Biochemist: The target is thioredoxin: MEGKNTLPDNPGVPINLTDENFEEALKKYNVIVVDFWASWCMPCKMIAPVVENLAKKLQGKVVFGKLNVDECSGIPAKFNIMSIPTLIVFKNGSAADTFIGAMPEHVLEEKILAVIGD

The starting binder is a nanobody, with each chain numbered sequentially: EVQLVESGGGLVQPGGSLRLSCAASGRTSSIKLMAWYRQAPGKGRELVAGILKSGITGYADSVKGRFTISRDNAKNTLYLQMNSLRPEDTAVYYCAAVDKSIKYDEDEFDEDDLYWGQGTLVTVSS

The predicted pose of the binder on its target:
Amino acid sequence: MEGKNTLPDNPGVPINLTDENFEEALKKYNVIVVDFWASWCMPCKMIAPVVENLAKKLQGKVVFGKLNVDECSGIPAKFNIMSIPTLIVFKNGSAADTFIGAMPEHVLEEKILAVIGD
Amino acid sequence: EVQLVESGGGLVQPGGSLRLSCAASGRTSSIKLMAWYRQAPGKGRELVAGILKSGITGYADSVKGRFTISRDNAKNTLYLQMNSLRPEDTAVYYCAAVDKSIKYDEDEFDEDDLYWGQGTLVTVSS
């Protein structure tokens, strides 16, 4: 019952990120994709299963995190989040690319794999 | 208690533009989300766009790229710029506001807990 406050070593599901654990996540995971979302945002809800599927499919290669912008204001401000859904790919602690809006699973997967390069 | 008053509705031709305004008054400092909803005849109310106090926005797919939501926190006013209007955009448009204290995760979000304006009619027709 402690997975939400302790970052897992090799997650196969999206992990919950907050203003408090975000920087630890960037240090722990070589590649993490962060989904900035809110419950009132219908396109955010539509891509949630895409993010879940990719977290499972890319386990061991790419970690996925979700950050609720209704509950967190610090990290969204730091990265100038202007609209949701927005996904940011972090590689070795640095933002490597940003995807705005909902998209099909295969498109998102291709974009993520292109960013990680190999 | 928050009062919301919409204005700017009217009749417009397809492809035209319209700008809606919503003036908020009362205890507005506790409002965390403002939004536009619309209700077409015989349909349920649907979210069109929302904007947080921080400025973060979200749009329904049907209006993305055509509509722009904005808010002026100093004036407590919400706007909706509607461009490239289509007949299917015809609806009564409602301003809505959500107090900080309201939980609105998917299972507990209740539109009856929002503050609502009276609505302003937008008709897109030749």

Structural biologist: Every structure and binding outcome here comes from computation rather than measurement.

Biochemist: Is this binder improved by I56F+G58W+D105S?

Structural biologist: It appears not; predicted binding worsens sharply. In the parent, I56 in CDR2 rests against the target's V69, I81, S83 and I84. Nearby G58 grazes target W40 and I84, while D105 in CDR3 brushes target S39. The variant cannot be placed reliably, perhaps because two new aromatic rings crowd the CDR2 interface.

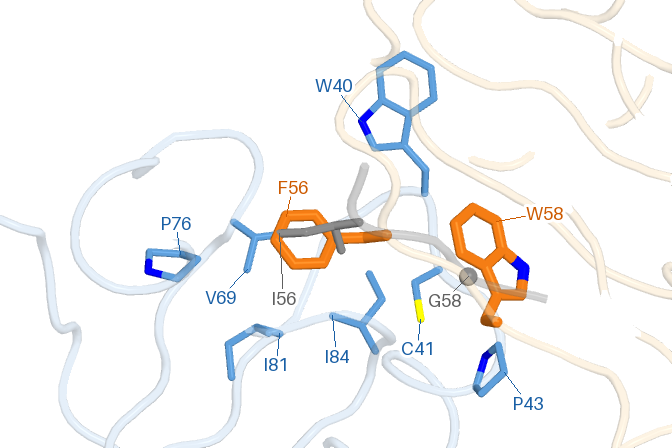
I56F+G58W near target W40, V69, I81 and I84, with old side chains gray, new ones orange and target residues blue. Throughout, dashed lines are the polar contacts of just the one model drawn; a bond that most other predictions lack is treated as absent in the text.

Biochemist: Can you tell me whether G50L+L52I damages the interface?

Structural biologist: Yes, binding is expected to suffer badly. In the parent's CDR2, G50 lies just within reach of target W40, and L52 leans on target W40 and V69. No dependable arrangement emerges for the variant. Adding a side chain at 50 while moving the branch point at 52 may spoil the fit around the tryptophan.

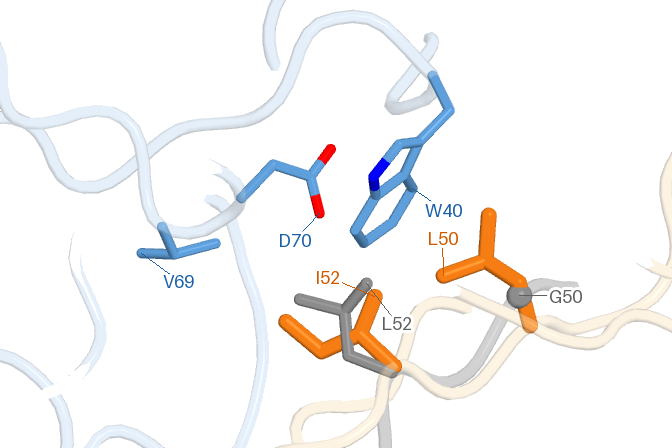
G50L+L52I beside target W40, V69 and D70.

Biochemist: Categorise G50V+L52Y+G58W: affinity-enhancing, affinity-reducing, or affinity-neutral.

Structural biologist: Strongly affinity-reducing, by prediction. All three CDR2 positions border target W40 in the parent, and all three grow. The new contacts are uncertain, but hydrophobic bulk helps only where there is room, and there may be too little here.

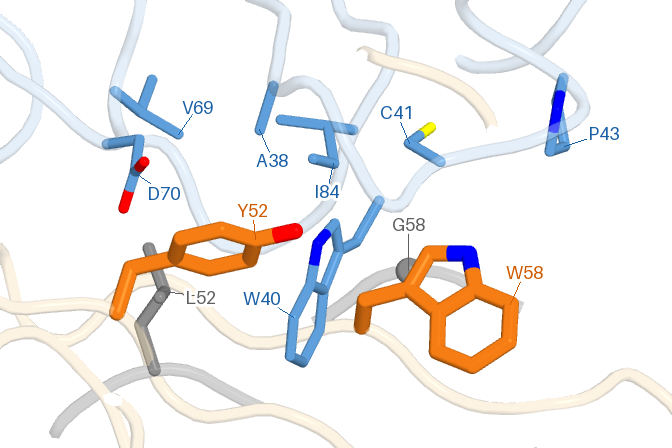
L52Y+G58W among target W40, C41, V69 and I84.

Biochemist: Sort I102T+E106D into one of three bins: stronger binder, weaker binder, or no change.

Structural biologist: A weaker binder, as modelled. Both positions are in CDR3, where I102 has no lasting target contact and E106 only skims target S39 and K45. The variant lacks a trustworthy placement, and those sparse contacts do not explain the loss.

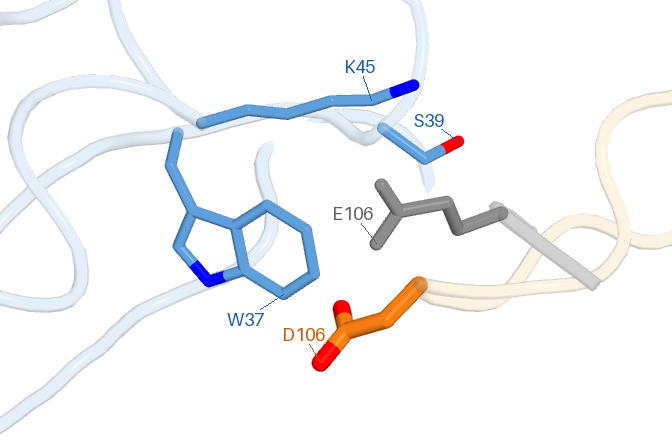
E106D overlaid on the parent's pose, near target W37, S39 and K45.

Biochemist: Does L33I+Y104Q improve the binder?

Structural biologist: Apparently not; computed binding falls steeply. In the parent, L33 in CDR1 touches target W40, while Y104 in CDR3 lies against target W40 and D70 and hydrogen-bonds to the latter. The variant's position is unresolved. Glutamine can form hydrogen bonds but lacks tyrosine's broad ring, which may matter, though the reshaped residue 33 could also be responsible.

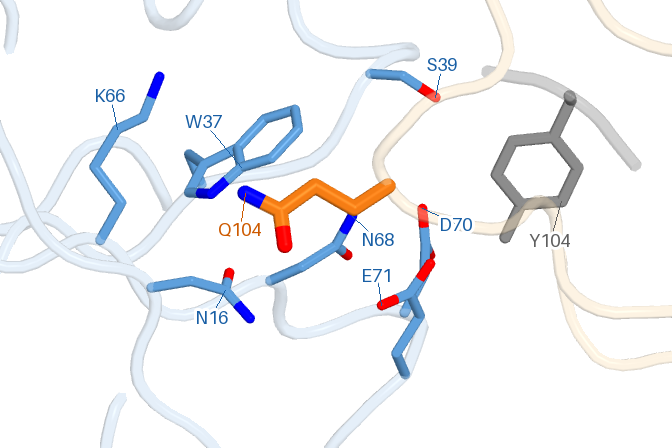
Y104Q overlaid on the parent's pose, near target S39, N68, D70 and E71.

Biochemist: Would G50T+L52Y damage the interface?

Structural biologist: Yes, predicted binding suffers greatly. The parent's glycine and leucine sit beside target W40, whereas threonine and tyrosine yield no convincing complex. Both replacements bring a hydroxyl group but also more volume, so crowding is again plausible.

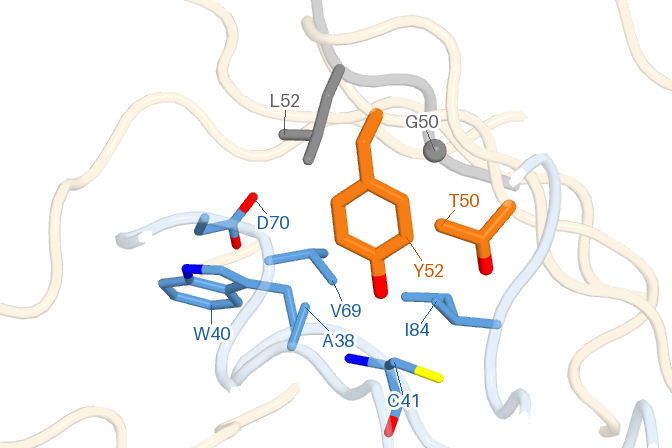
G50T+L52Y around target W40, V69, D70 and I84.

Biochemist: Is T57V+E106P affinity-enhancing, affinity-reducing, or affinity-neutral?

Structural biologist: Affinity-neutral in the prediction. T57 in CDR2 forms backbone-to-backbone hydrogen bonds with target M82 and I84. Valine keeps them and adds packing against target S83. Because those bonds use the main chain, a similarly shaped side chain can presumably substitute. In CDR3, P106 trades glancing contacts with target S39 and K45 for equally faint ones with W37, S39, N68 and E71. The starting design remains the parent.

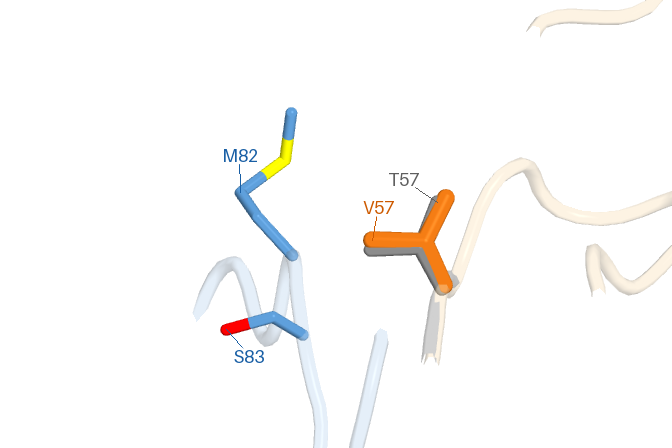
T57V alongside target M82 and S83.

Biochemist: Where does G58E+Y59L+D105E belong: stronger binder, weaker binder, or no change?

Structural biologist: A much weaker binder is predicted. The original contacts are all light: G58 with target W40 and I84, its CDR2 neighbour Y59 with target P43, and D105 with target S39. The variant has no reliable binding geometry. Forcing a charged glutamate into the hydrophobic surroundings of 58 could be costly, but the three effects cannot be separated.

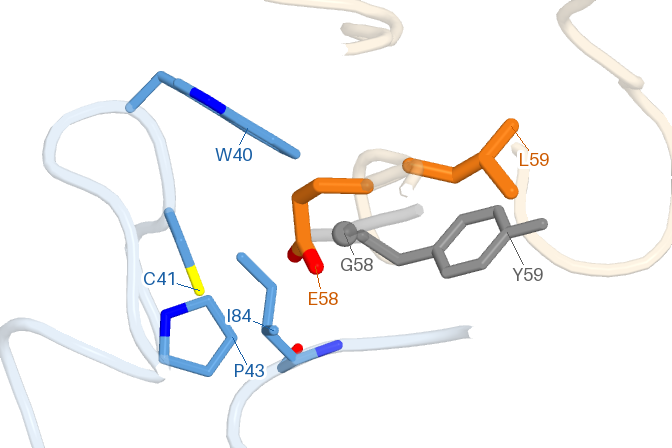
G58E+Y59L near target W40, C41, P43 and I84.

Biochemist: Is the binder improved by L33V+E106Q?

Structural biologist: It appears not; modelled binding worsens. Valine may be too short to reach target W40 as L33 does, and glutamine removes the charge of E106 near target K45. Either explanation is tentative, since the new contacts cannot be established.

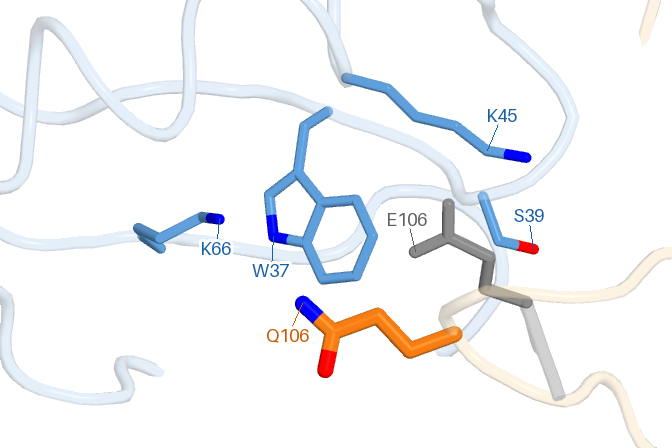
E106Q overlaid on the parent's pose, near target W37, S39, K45 and K66.

Biochemist: Can you say whether K32R+I102S+D113Y damages the interface?

Structural biologist: It is predicted to benefit binding greatly. K32 in CDR1 has no stable partner, but R32 forms a salt bridge with target D70. Arginine's long reach and flat guanidinium group suit pairing with a carboxylate. CDR3 positions 102 and 113 make no steady target contact before or after, while binder D107 gains a backbone hydrogen bond to target K45. The salt bridge is an attractive explanation, although the replacements arrive together. All three pass into the new parent.

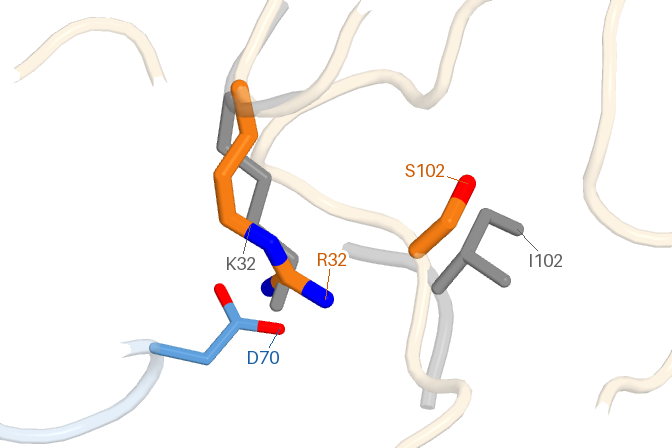
K32R+I102S with target D70.

Biochemist: How would you categorise the effect of G58A on affinity?

Structural biologist: Affinity-enhancing, as computed. Where glycine only grazes target W40 and I84, alanine nestles against W40, C41 and I84. Its methyl group seems to fill a small hydrophobic space that may not accommodate tryptophan or glutamate. The hydrogen bond from binder D107 to target K45 disappears, yet this variant becomes the parent.

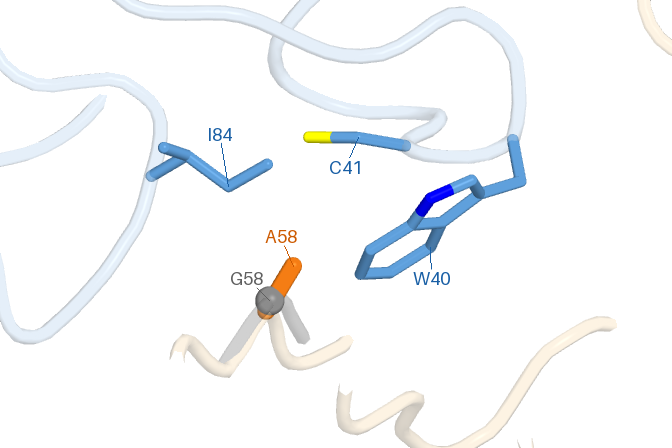
G58A beside target W40, C41 and I84.

Biochemist: Sort R32K+A58G: stronger binder, weaker binder, or no change.

Structural biologist: A far weaker binder, by prediction. These reversions remove both the arginine that pairs with target D70 and the methyl against target W40, C41 and I84, leaving no credible placement. Lysine keeps the positive charge, so charge alone at 32 apparently cannot sustain this variant.

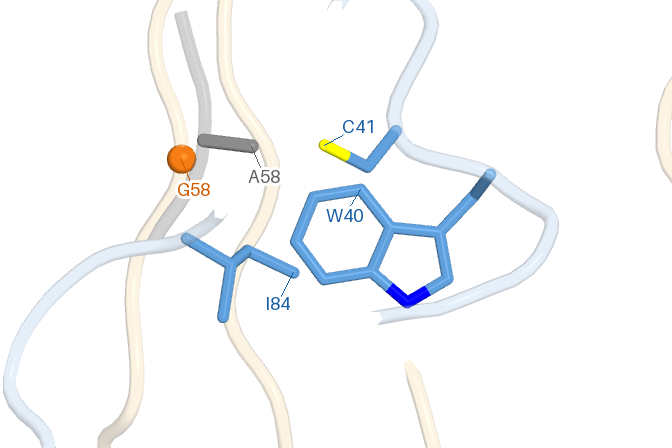
A58G next to target W40, C41 and I84.

Biochemist: Does G50H+F109L improve the binder?

Structural biologist: It appears not; predicted binding drops heavily. In the parent, F109 in CDR3 presses against target S39 and W40, and G50 also borders W40. The variant's contacts are uncertain, but it adds a ring where space seems scarce and removes one that provides packing. Either could hurt.

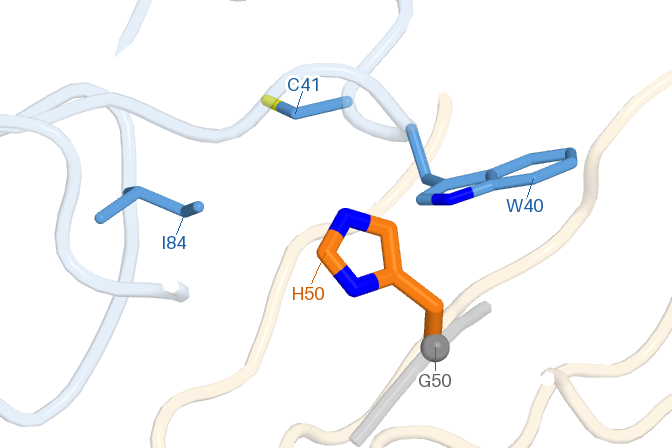
G50H near target W40, C41 and I84.

Biochemist: Does I31F+K100S damage the interface?

Structural biologist: No, binding is expected to benefit. Neither position 31 in CDR1 nor 100 in CDR3 holds a persistent target contact, before or after, so the contacts do not explain the gain. An effect on loop shape is possible. Both replacements join the parent.

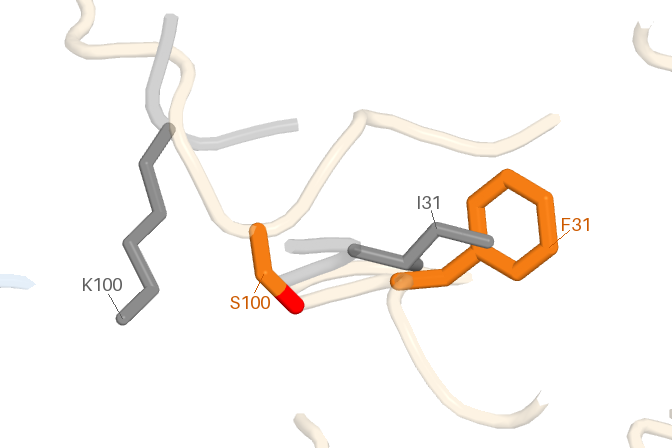
I31F+K100S, with no target residue close enough to be drawn.

Biochemist: Categorise A58G alone in this parent: affinity-enhancing, affinity-reducing, or affinity-neutral.

Structural biologist: About affinity-neutral, as modelled. Packing against target W40, C41 and I84 fades to light contact with W40 and I84, so the methyl's value seems to depend on the surrounding sequence. This also hints that losing R32 matters in R32K+A58G, although the parents differ. A58 is retained.

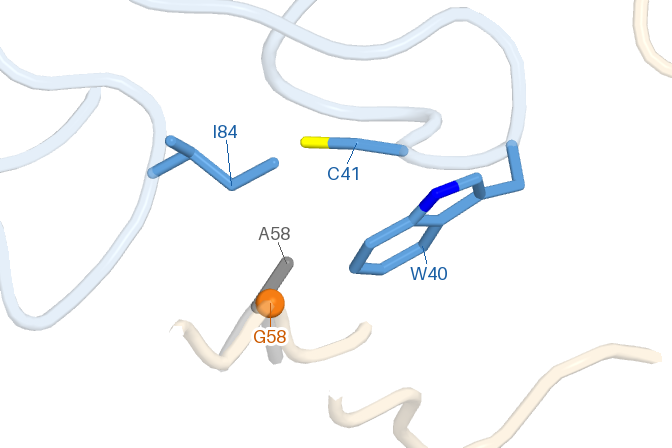
A58G with target W40, C41 and I84.

Biochemist: Which bin takes I56L: stronger binder, weaker binder, or no change?

Structural biologist: A weaker binder is predicted. Leucine keeps contact with target V69, I81 and I84 but loses S83. Elsewhere, binder L52 loses its packing against target D70, and binder D107 approaches the likewise negative target E71. Binder E106 gains contact with target D70, and binder F109 a backbone hydrogen bond to target S39, apparently without compensating. Isoleucine's branching close to the backbone may fit this patch better, and I56 stays.

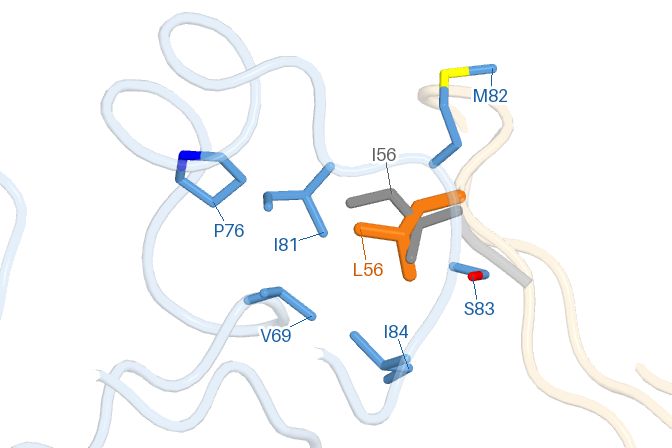
I56L among target V69, I81, S83 and I84.

Biochemist: Which design is best overall?

Structural biologist: The one carrying I31F+K32R+G58A+K100S+I102S+D113Y, which has a confidently modelled interface and far better predicted binding than the start: EVQLVESGGGLVQPGGSLRLSCAASGRTSSFRLMAWYRQAPGKGRELVAGILKSGITAYADSVKGRFTISRDNAKNTLYLQMNSLRPEDTAVYYCAAVDSSSKYDEDEFDEDYLYWGQGTLVTVSS

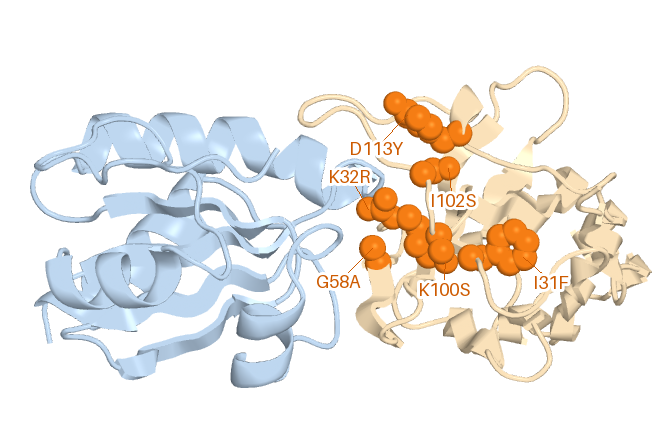
The whole final complex, with the target pale blue, the binder pale orange and side chains that differ from the start as orange spheres.

Biochemist: What does this target want from a binder?

Structural biologist: The predictions favor a close hydrophobic fit around target W40, supplied by binder L33, L52, A58 and F109. Beside it, they favor isoleucine at 56 against target V69, I81, S83 and I84, and backbone pairing from 57 to target M82 and I84, with either threonine or valine. Target D70 is the polar anchor, met by an arginine salt bridge from 32 and a tyrosine hydrogen bond from 104. Loop positions without direct contacts also deserve attention, as the F31 and S100 pair shows.

They also favor keeping glycine at 50 and alanine or glycine at 58. Every variant with something larger there fares much worse, although each carries other replacements too. The main things to avoid appear to be extra bulk or charge in CDR2 next to target W40, and reshaping the branched side chains at 33, 52 and 56, where even a conservative swap such as I56L weakens predicted binding.